Researcher: The target is a cyclophilin TM1367-like domain-containing protein from Archaea, possibly just one domain of it: MFKFCVEVQSMTKKENEQNVAPGKEFVFKLPSGIVVGKAKNLREFKEIVKVAPLDSVVYHAKGKHFGAWLKMLGQPQLASELGRLQINDDAIARTLVLRAVSK

The starting nanobody, numbered sequentially along its chain, is: EVQLVESGGGLVQPGGSLRLSCVGSGRSISDYDMGWYRQAPGQEPEFLARIWTTGSTYYADSVKGRFTISRDLAKSTVYLQMDYLKPEDTAVYYCNADAGFSPESAWGQGTQVTVSS

Computed backbone of the complex, before any changes:
């Protein structure tokens, strides 16, 4: 009984900190292509979204890059949430992305 | 791997127009965020325009209203329509394919645009 609970917690925790393969990191970019951050797992991804330049967050959100990477990471529900975002006001893009990826 | 070949550069008078083409092969350009950059001698490369896999577009302030990026997926081609050209638009223009969140990108060889009387 408690093994099921531990297994569920372990899977969730492990997925949040499970690294992608080398070379598969999420590379945060400005629209110009300048790199402003890299995330190798879900935890780092969430932290970088909090602090990255707003232009980078908007760029990746409008390009649907977040969902594609989260799907690769094994997070299909989060990927779906990000894929449905409509960024009608760039100023709130970070807030919308953070709400979608936060539990 | 996508391979890119630019064309359509040349000599044009100030105020004129020019349309650049970028043909992709090897892989579908529909899988990439396509873009245009330029570099003049002695300058850093300058980002100009992006068209995302979704078809949405983005422009640098320096070219808004004068340049238009578009694509024809059936022809595996991305275009840059350049209007109201000025001497400061003189540069080598490069097509770029960006894999979004990946560090991998592909570049064409460039095409020279010269705006002069």

Modeller: All structures and binding effects here are computed predictions, and none is an experimental finding.

Researcher: What's the verdict on Phe101 to Val, in the binder's CDR3?

Modeller: Strongly unfavourable, with much weaker predicted binding. Phe101 rests against the target's Phe26, His65, Ala68, Trp69 and Met72, and pairs its backbone with target Val27. With valine, no reliable binding arrangement emerges. It is probably too short to fill that largely hydrophobic patch.

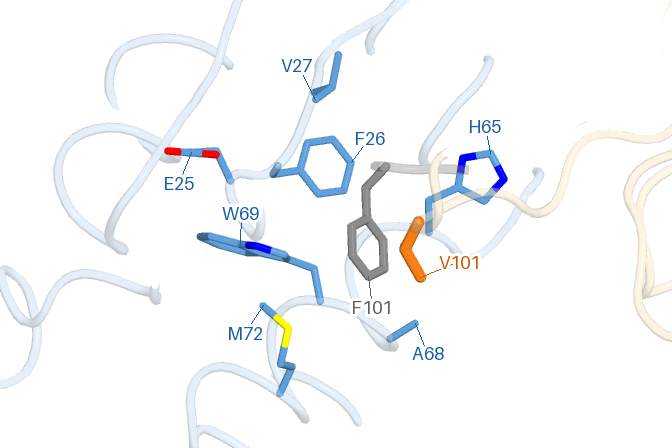
Phe101 to Val near target Phe26, His65 and Trp69, with the old side chain gray, the new one orange and target residues blue. Here and below, any dashes link polar atoms that lie close in one sampled model; only those that persist from model to model count as bonds in the text.

Researcher: How does Ser56 to Tyr in CDR2, with Pro103 to Ala in CDR3, change binding?

Modeller: It boosts predicted binding, and this mutant becomes the working design. Ser56 had no stable contact, whereas tyrosine lies against target Lys62, plausibly along its hydrocarbon stem. Ala103 only grazes target Val27, where proline packed. The binder's Asp33 and Thr54 also gain hydrogen bonds, to target Tyr59 and the Lys62 backbone respectively. Neither substitution can take sole credit.

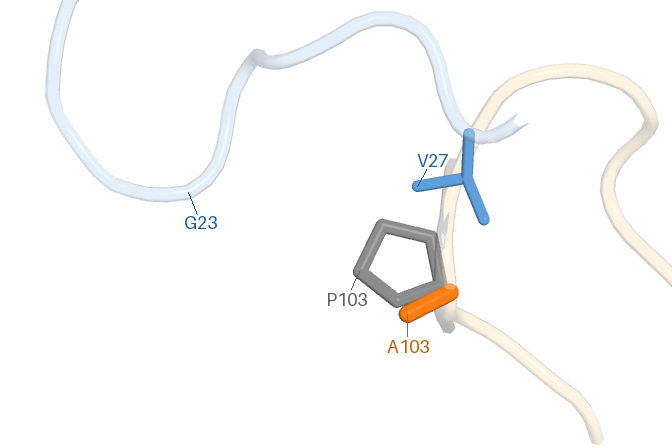
Pro103 to Ala, with target Gly23 and Val27.

Researcher: Does Asp33 to Glu in CDR1, with Tyr58 to Ser in CDR2, sacrifice binding strength?

Modeller: Yes, a great deal is predicted to go. Asp33 hydrogen-bonds to target Tyr59 and His65, while the binder's Tyr58 leans on target Pro31. The mutant has no dependable pose. Lengthening the acid and removing the ring could each contribute.

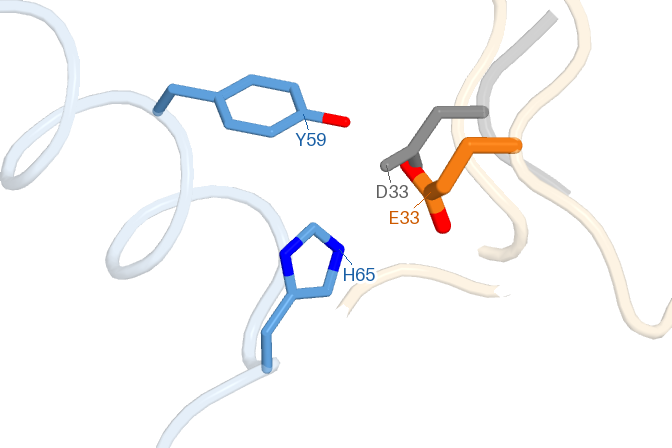
Asp33 to Glu, with target Tyr59 and His65.

Researcher: Does a mutant pairing Asp33 to Glu with Gly100 to Glu, in CDR3, retain less affinity than the working design?

Modeller: Yes, it is predicted to retain less. Glu33 keeps the hydrogen bond to target His65 but loses the one to Tyr59. Position 100 trades its backbone bond to target Lys29 for one to His65, and the binder's Phe101 slips off that histidine, suggesting a shifted loop. A pose survives here, so Glu33 need not abolish it.

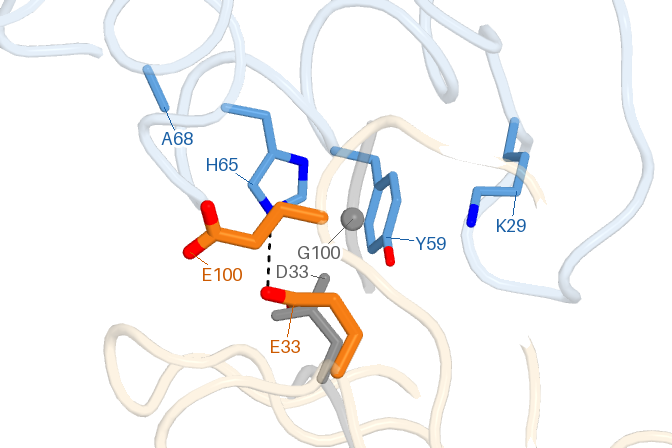
Gly100 to Glu and Asp33 to Glu, with target Lys29, Tyr59, His65 and Ala68.

Researcher: Would adopting Thr54 to Ile in CDR2, plus Phe101 to Ile, improve binding?

Modeller: No, it is a predicted setback. Thr54 bonds to the target's Lys62 backbone and touches Gly63; isoleucine, lacking a hydroxyl, rests on Lys64 instead. Ile101 keeps target Phe26, His65, Trp69 and the Val27 backbone pairing, but loses Ala68. The binder's Asp33 also lets go of target Tyr59, so the cost may be spread around.

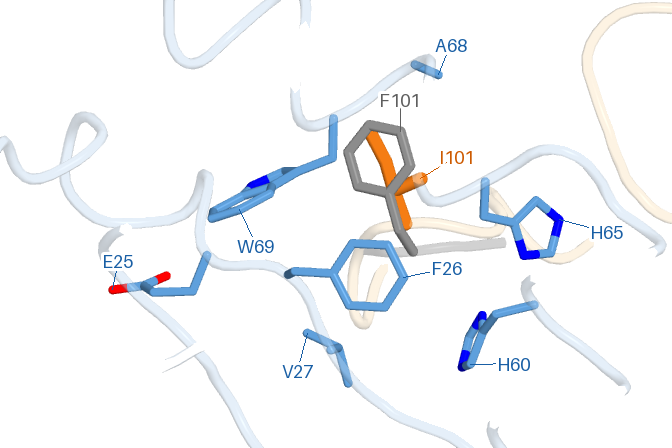
Phe101 to Ile, with target Phe26, His65, Ala68 and Trp69.

Researcher: What's the verdict on Ala99 to Gly, in CDR3?

Modeller: Favourable: predicted binding improves, and the working design takes it on. Alanine had no consistent contact and glycine merely brushes target Lys29, so contacts don't explain the gain. Extra backbone freedom may help the loop settle.

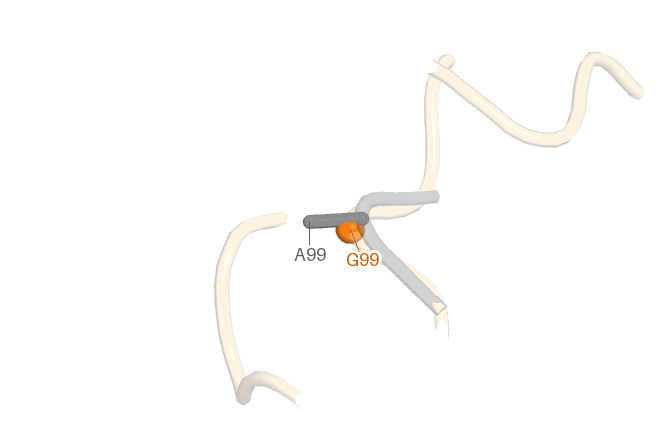
Ala99 to Gly, with no target residue close enough to be drawn.

Researcher: Briefly, what does Gly100 to Leu do to binding?

Modeller: It severely erodes predicted binding. Glycine's backbone hydrogen-bonds to target Lys29, and with leucine the complex has no convincing arrangement. This position may need glycine's small size or its unusual backbone angles.

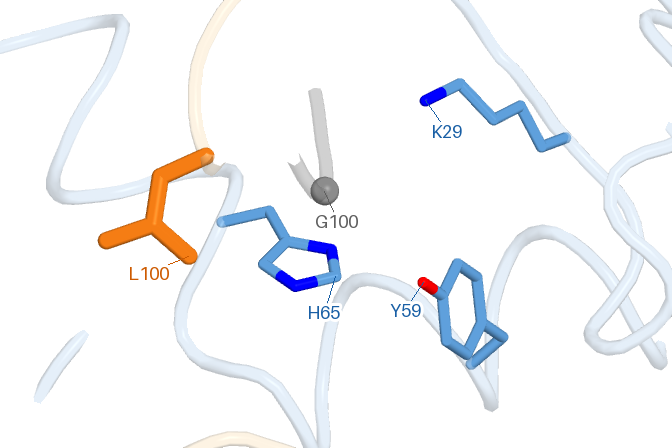
Gly100 to Leu, laid onto the earlier design's pose, with target Lys29, Tyr59 and His65.

Researcher: Does Asp98 to Phe, in CDR3, cost binding strength?

Modeller: No, predicted strength is roughly preserved, and the working design keeps Asp98. The salt bridge to target Lys29 disappears, but the ring packs against Lys29 and Gly33 of the target. That packing may offset the lost charge pair.

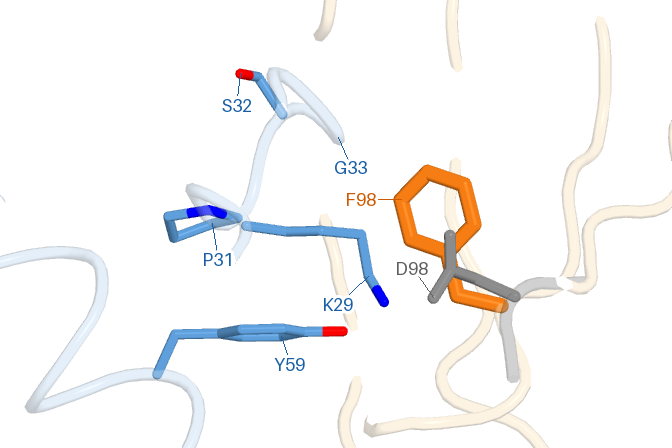
Asp98 to Phe, with target Lys29, Pro31 and Gly33.

Researcher: Does the Asp33 to Leu mutant hold less affinity?

Modeller: Yes, less is expected. Leucine still touches target Tyr59 and His65 but cannot hydrogen-bond to either. The binder's Asp98 picks up a bond to that tyrosine, apparently without making up the loss. These polar side chains seem to prefer a polar partner.

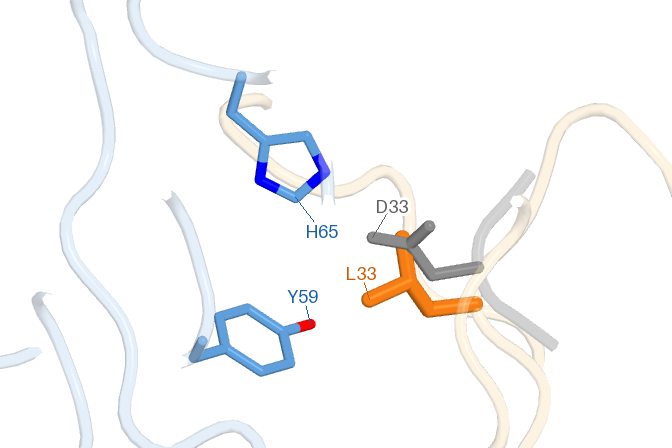
Asp33 to Leu, with target Tyr59 and His65.

Researcher: Would Trp52 to Leu with Thr53 to Ser, both in CDR2, be an improvement?

Modeller: Yes, a predicted improvement, and both enter the working design. Tryptophan contacted target Pro31, Tyr59 and Gly63, and bonded to the Tyr59 backbone. Leucine sits against the target's Tyr59 and Lys62, while position 53 skims target Gly63 either way. The binder's Tyr58 now reaches target Tyr59 too. Less bulk may let the loop seat better, though the two effects can't be separated.

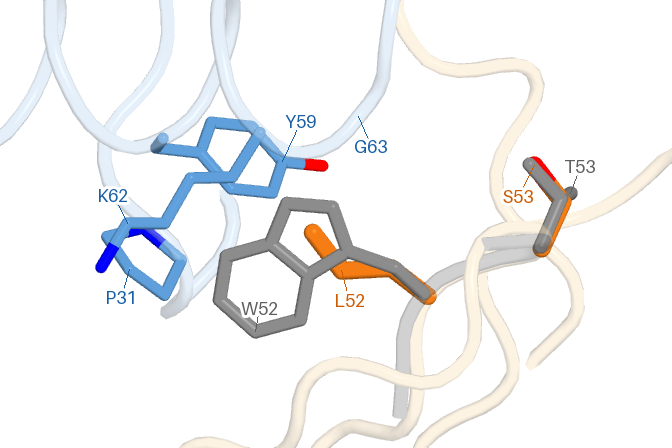
Trp52 to Leu and Thr53 to Ser, with target Pro31, Tyr59, Lys62 and Gly63.

Researcher: What's the verdict on Gly100 to Glu with Phe101 to Gln?

Modeller: Very unfavourable, with far weaker modelled binding. Glu100 touches target Ala68 and lacks the backbone bond to Lys29. Gln101 only glances off target Lys24, Ala68 and Trp69, giving up the ring's packing and the Val27 pairing. A polar amide probably suits this patch poorly, but losing glycine could also matter.

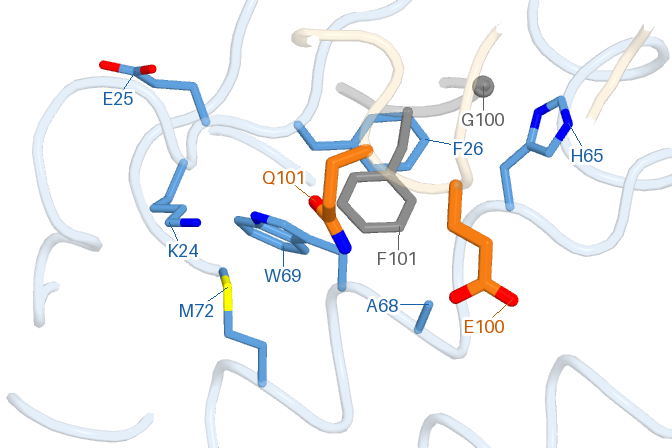
Phe101 to Gln and Gly100 to Glu, with target Lys24, Phe26, Ala68 and Trp69.

Researcher: How does Tyr58 to Arg with Gly100 to Tyr affect binding?

Modeller: It sharply erodes predicted binding. Arg58 keeps target Pro31 and forms a salt bridge with Asp55, but leaves Tyr59. Tyr100 contacts target Phe26, Lys29, His60 and His65 and bonds to the Val27 backbone, while the binder's Phe101 loses Phe26 and Val27. The new ring seems to displace its neighbour, so added contacts need not mean a better fit.

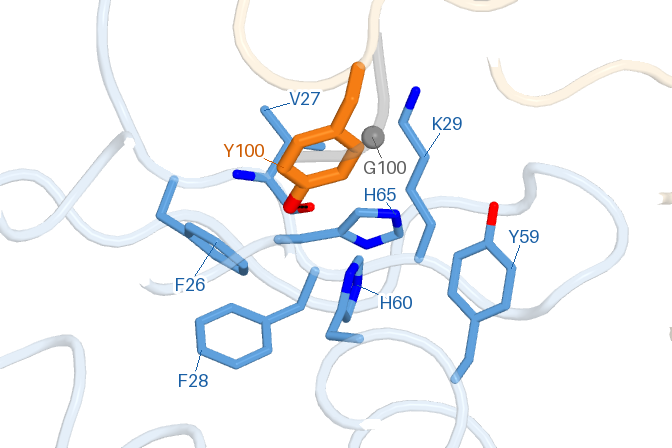
Gly100 to Tyr, with target Phe26, Val27, Lys29, His60 and His65.

Researcher: Does Thr54 to Leu, with Ser102 to Asp in CDR3, sacrifice strength?

Modeller: Yes, predicted strength falls. Leu54 keeps target Lys64 but loses Gly63 and the bond to the Lys62 backbone. Asp102 preserves serine's backbone bond to target Lys29. The missing threonine hydroxyl is a plausible cause, though the added charge could contribute.

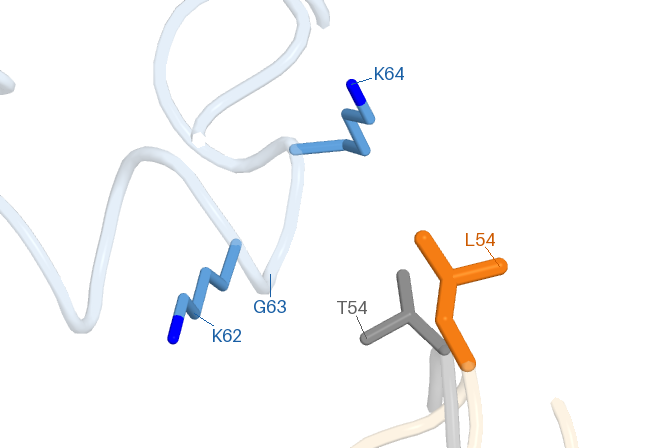
Thr54 to Leu, with target Lys62, Gly63 and Lys64.

Researcher: Is less affinity retained with Asp98 to Glu plus Gly100 to Val?

Modeller: Yes, the prediction is lower. Glu98 maintains the salt bridge to target Lys29, but Val100 loses the backbone bond to that lysine and scarcely meets target His65. The binder's Phe101 comes off His65 as well. I suspect the valine, although it isn't isolated.

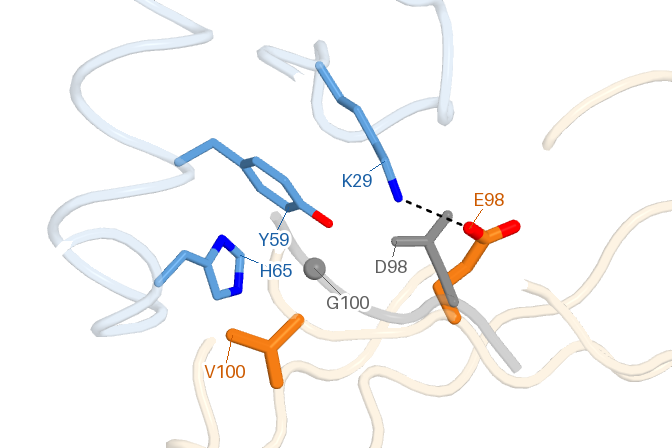
Gly100 to Val and Asp98 to Glu, with target Lys29, Tyr59 and His65.

Researcher: Would switching to Leu52 to Phe improve binding?

Modeller: No, it is a step back in the predictions. The ring adds target Gly63 to leucine's Tyr59 and Lys62 contacts. However, the binder's Asp33, Arg50 and Thr54 lose their hydrogen bonds to target Tyr59, Pro31 and Lys62 respectively, although Arg50 gains one to Tyr59. The extra bulk may push its neighbours out of place.

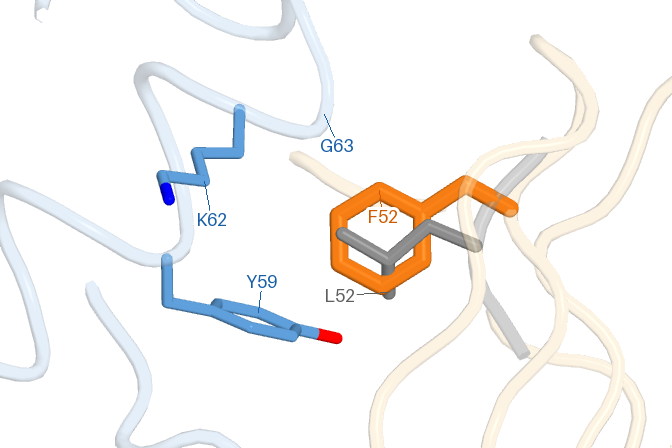
Leu52 to Phe, with target Tyr59, Lys62 and Gly63.

Researcher: What's the verdict on Ser53 to Asn?

Modeller: Neutral. Predicted binding is about the same, so Ser53 stays. Asparagine hydrogen-bonds to the backbone of target Gly63, which serine hardly reaches. That bond may only repay the cost of shedding water.

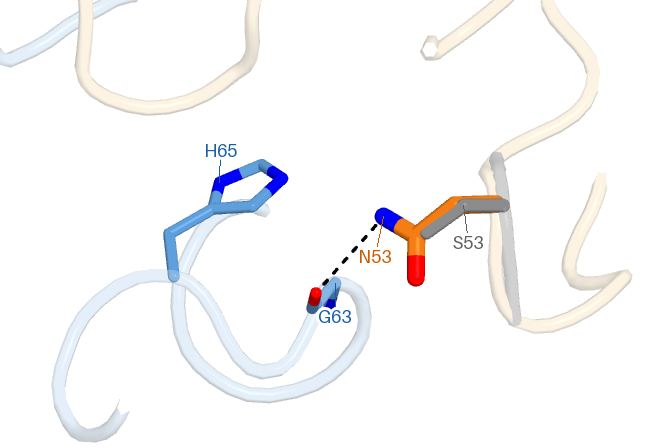
Ser53 to Asn, with target Gly63 and His65.

Researcher: How does Arg50 to Gln in CDR2, with Ser102 to Arg, change binding?

Modeller: It greatly weakens predicted binding. Arg50 bonds to the backbone of target Pro31, whereas the shorter glutamine just brushes Pro31 and Tyr59. Arg102 keeps the backbone bond to target Lys29, but brings positive charge near that lysine. Either could be responsible.

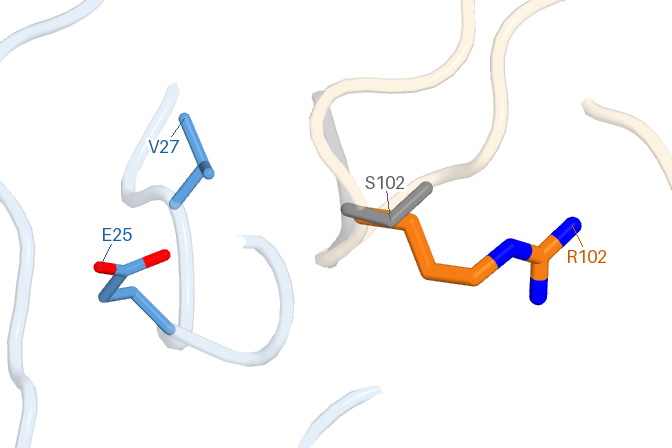
Ser102 to Arg, with target Glu25 and Val27.

Researcher: Which design is best overall?

Modeller: The one combining Trp52 to Leu, Thr53 to Ser, Ser56 to Tyr, Ala99 to Gly and Pro103 to Ala. It is predicted to bind far better than the start, with a confidently modelled interface: EVQLVESGGGLVQPGGSLRLSCVGSGRSISDYDMGWYRQAPGQEPEFLARILSTGYTYYADSVKGRFTISRDLAKSTVYLQMDYLKPEDTAVYYCNADGGFSAESAWGQGTQVTVSS

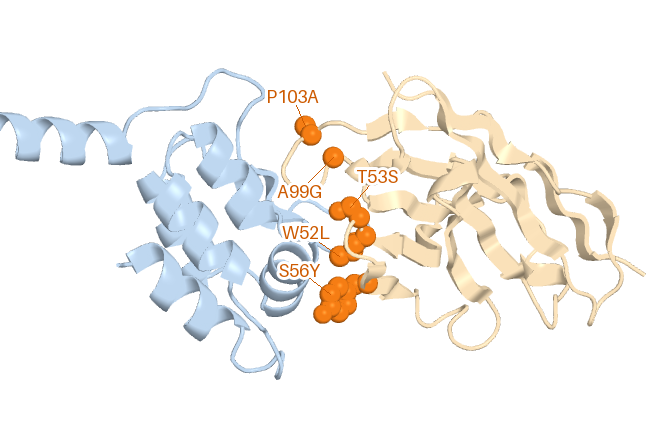
The final complex, with the target pale blue, the binder pale orange and side chains that differ from the start as orange spheres.

Researcher: What does this target want from a binder?

Modeller: In CDR3, the predictions favour phenylalanine at 101, filling the patch around target Phe26 and Trp69, preceded by glycines at 99 and 100. The backbones of the binder's Gly100 and Ser102 hold target Lys29, while position 98 accepts either aspartate or phenylalanine.

Elsewhere they favour a short acid at 33 for target Tyr59 and His65, and medium-sized leucine at 52. On evidence from paired substitutions, they also favour hydrogen-bond donors Arg50 and Thr54 facing the target's backbone, and tyrosines at 56 and 58 against target Lys62 and Pro31 respectively. Framework Tyr37 and Phe47 meet the target's Pro31–Ser32 loop but are untested.

They disfavour any side chain tried at 100, smaller or polar replacements at 101, phenylalanine at 52, and hydrophobic residues in place of the hydrogen bonds at 33 and probably 54.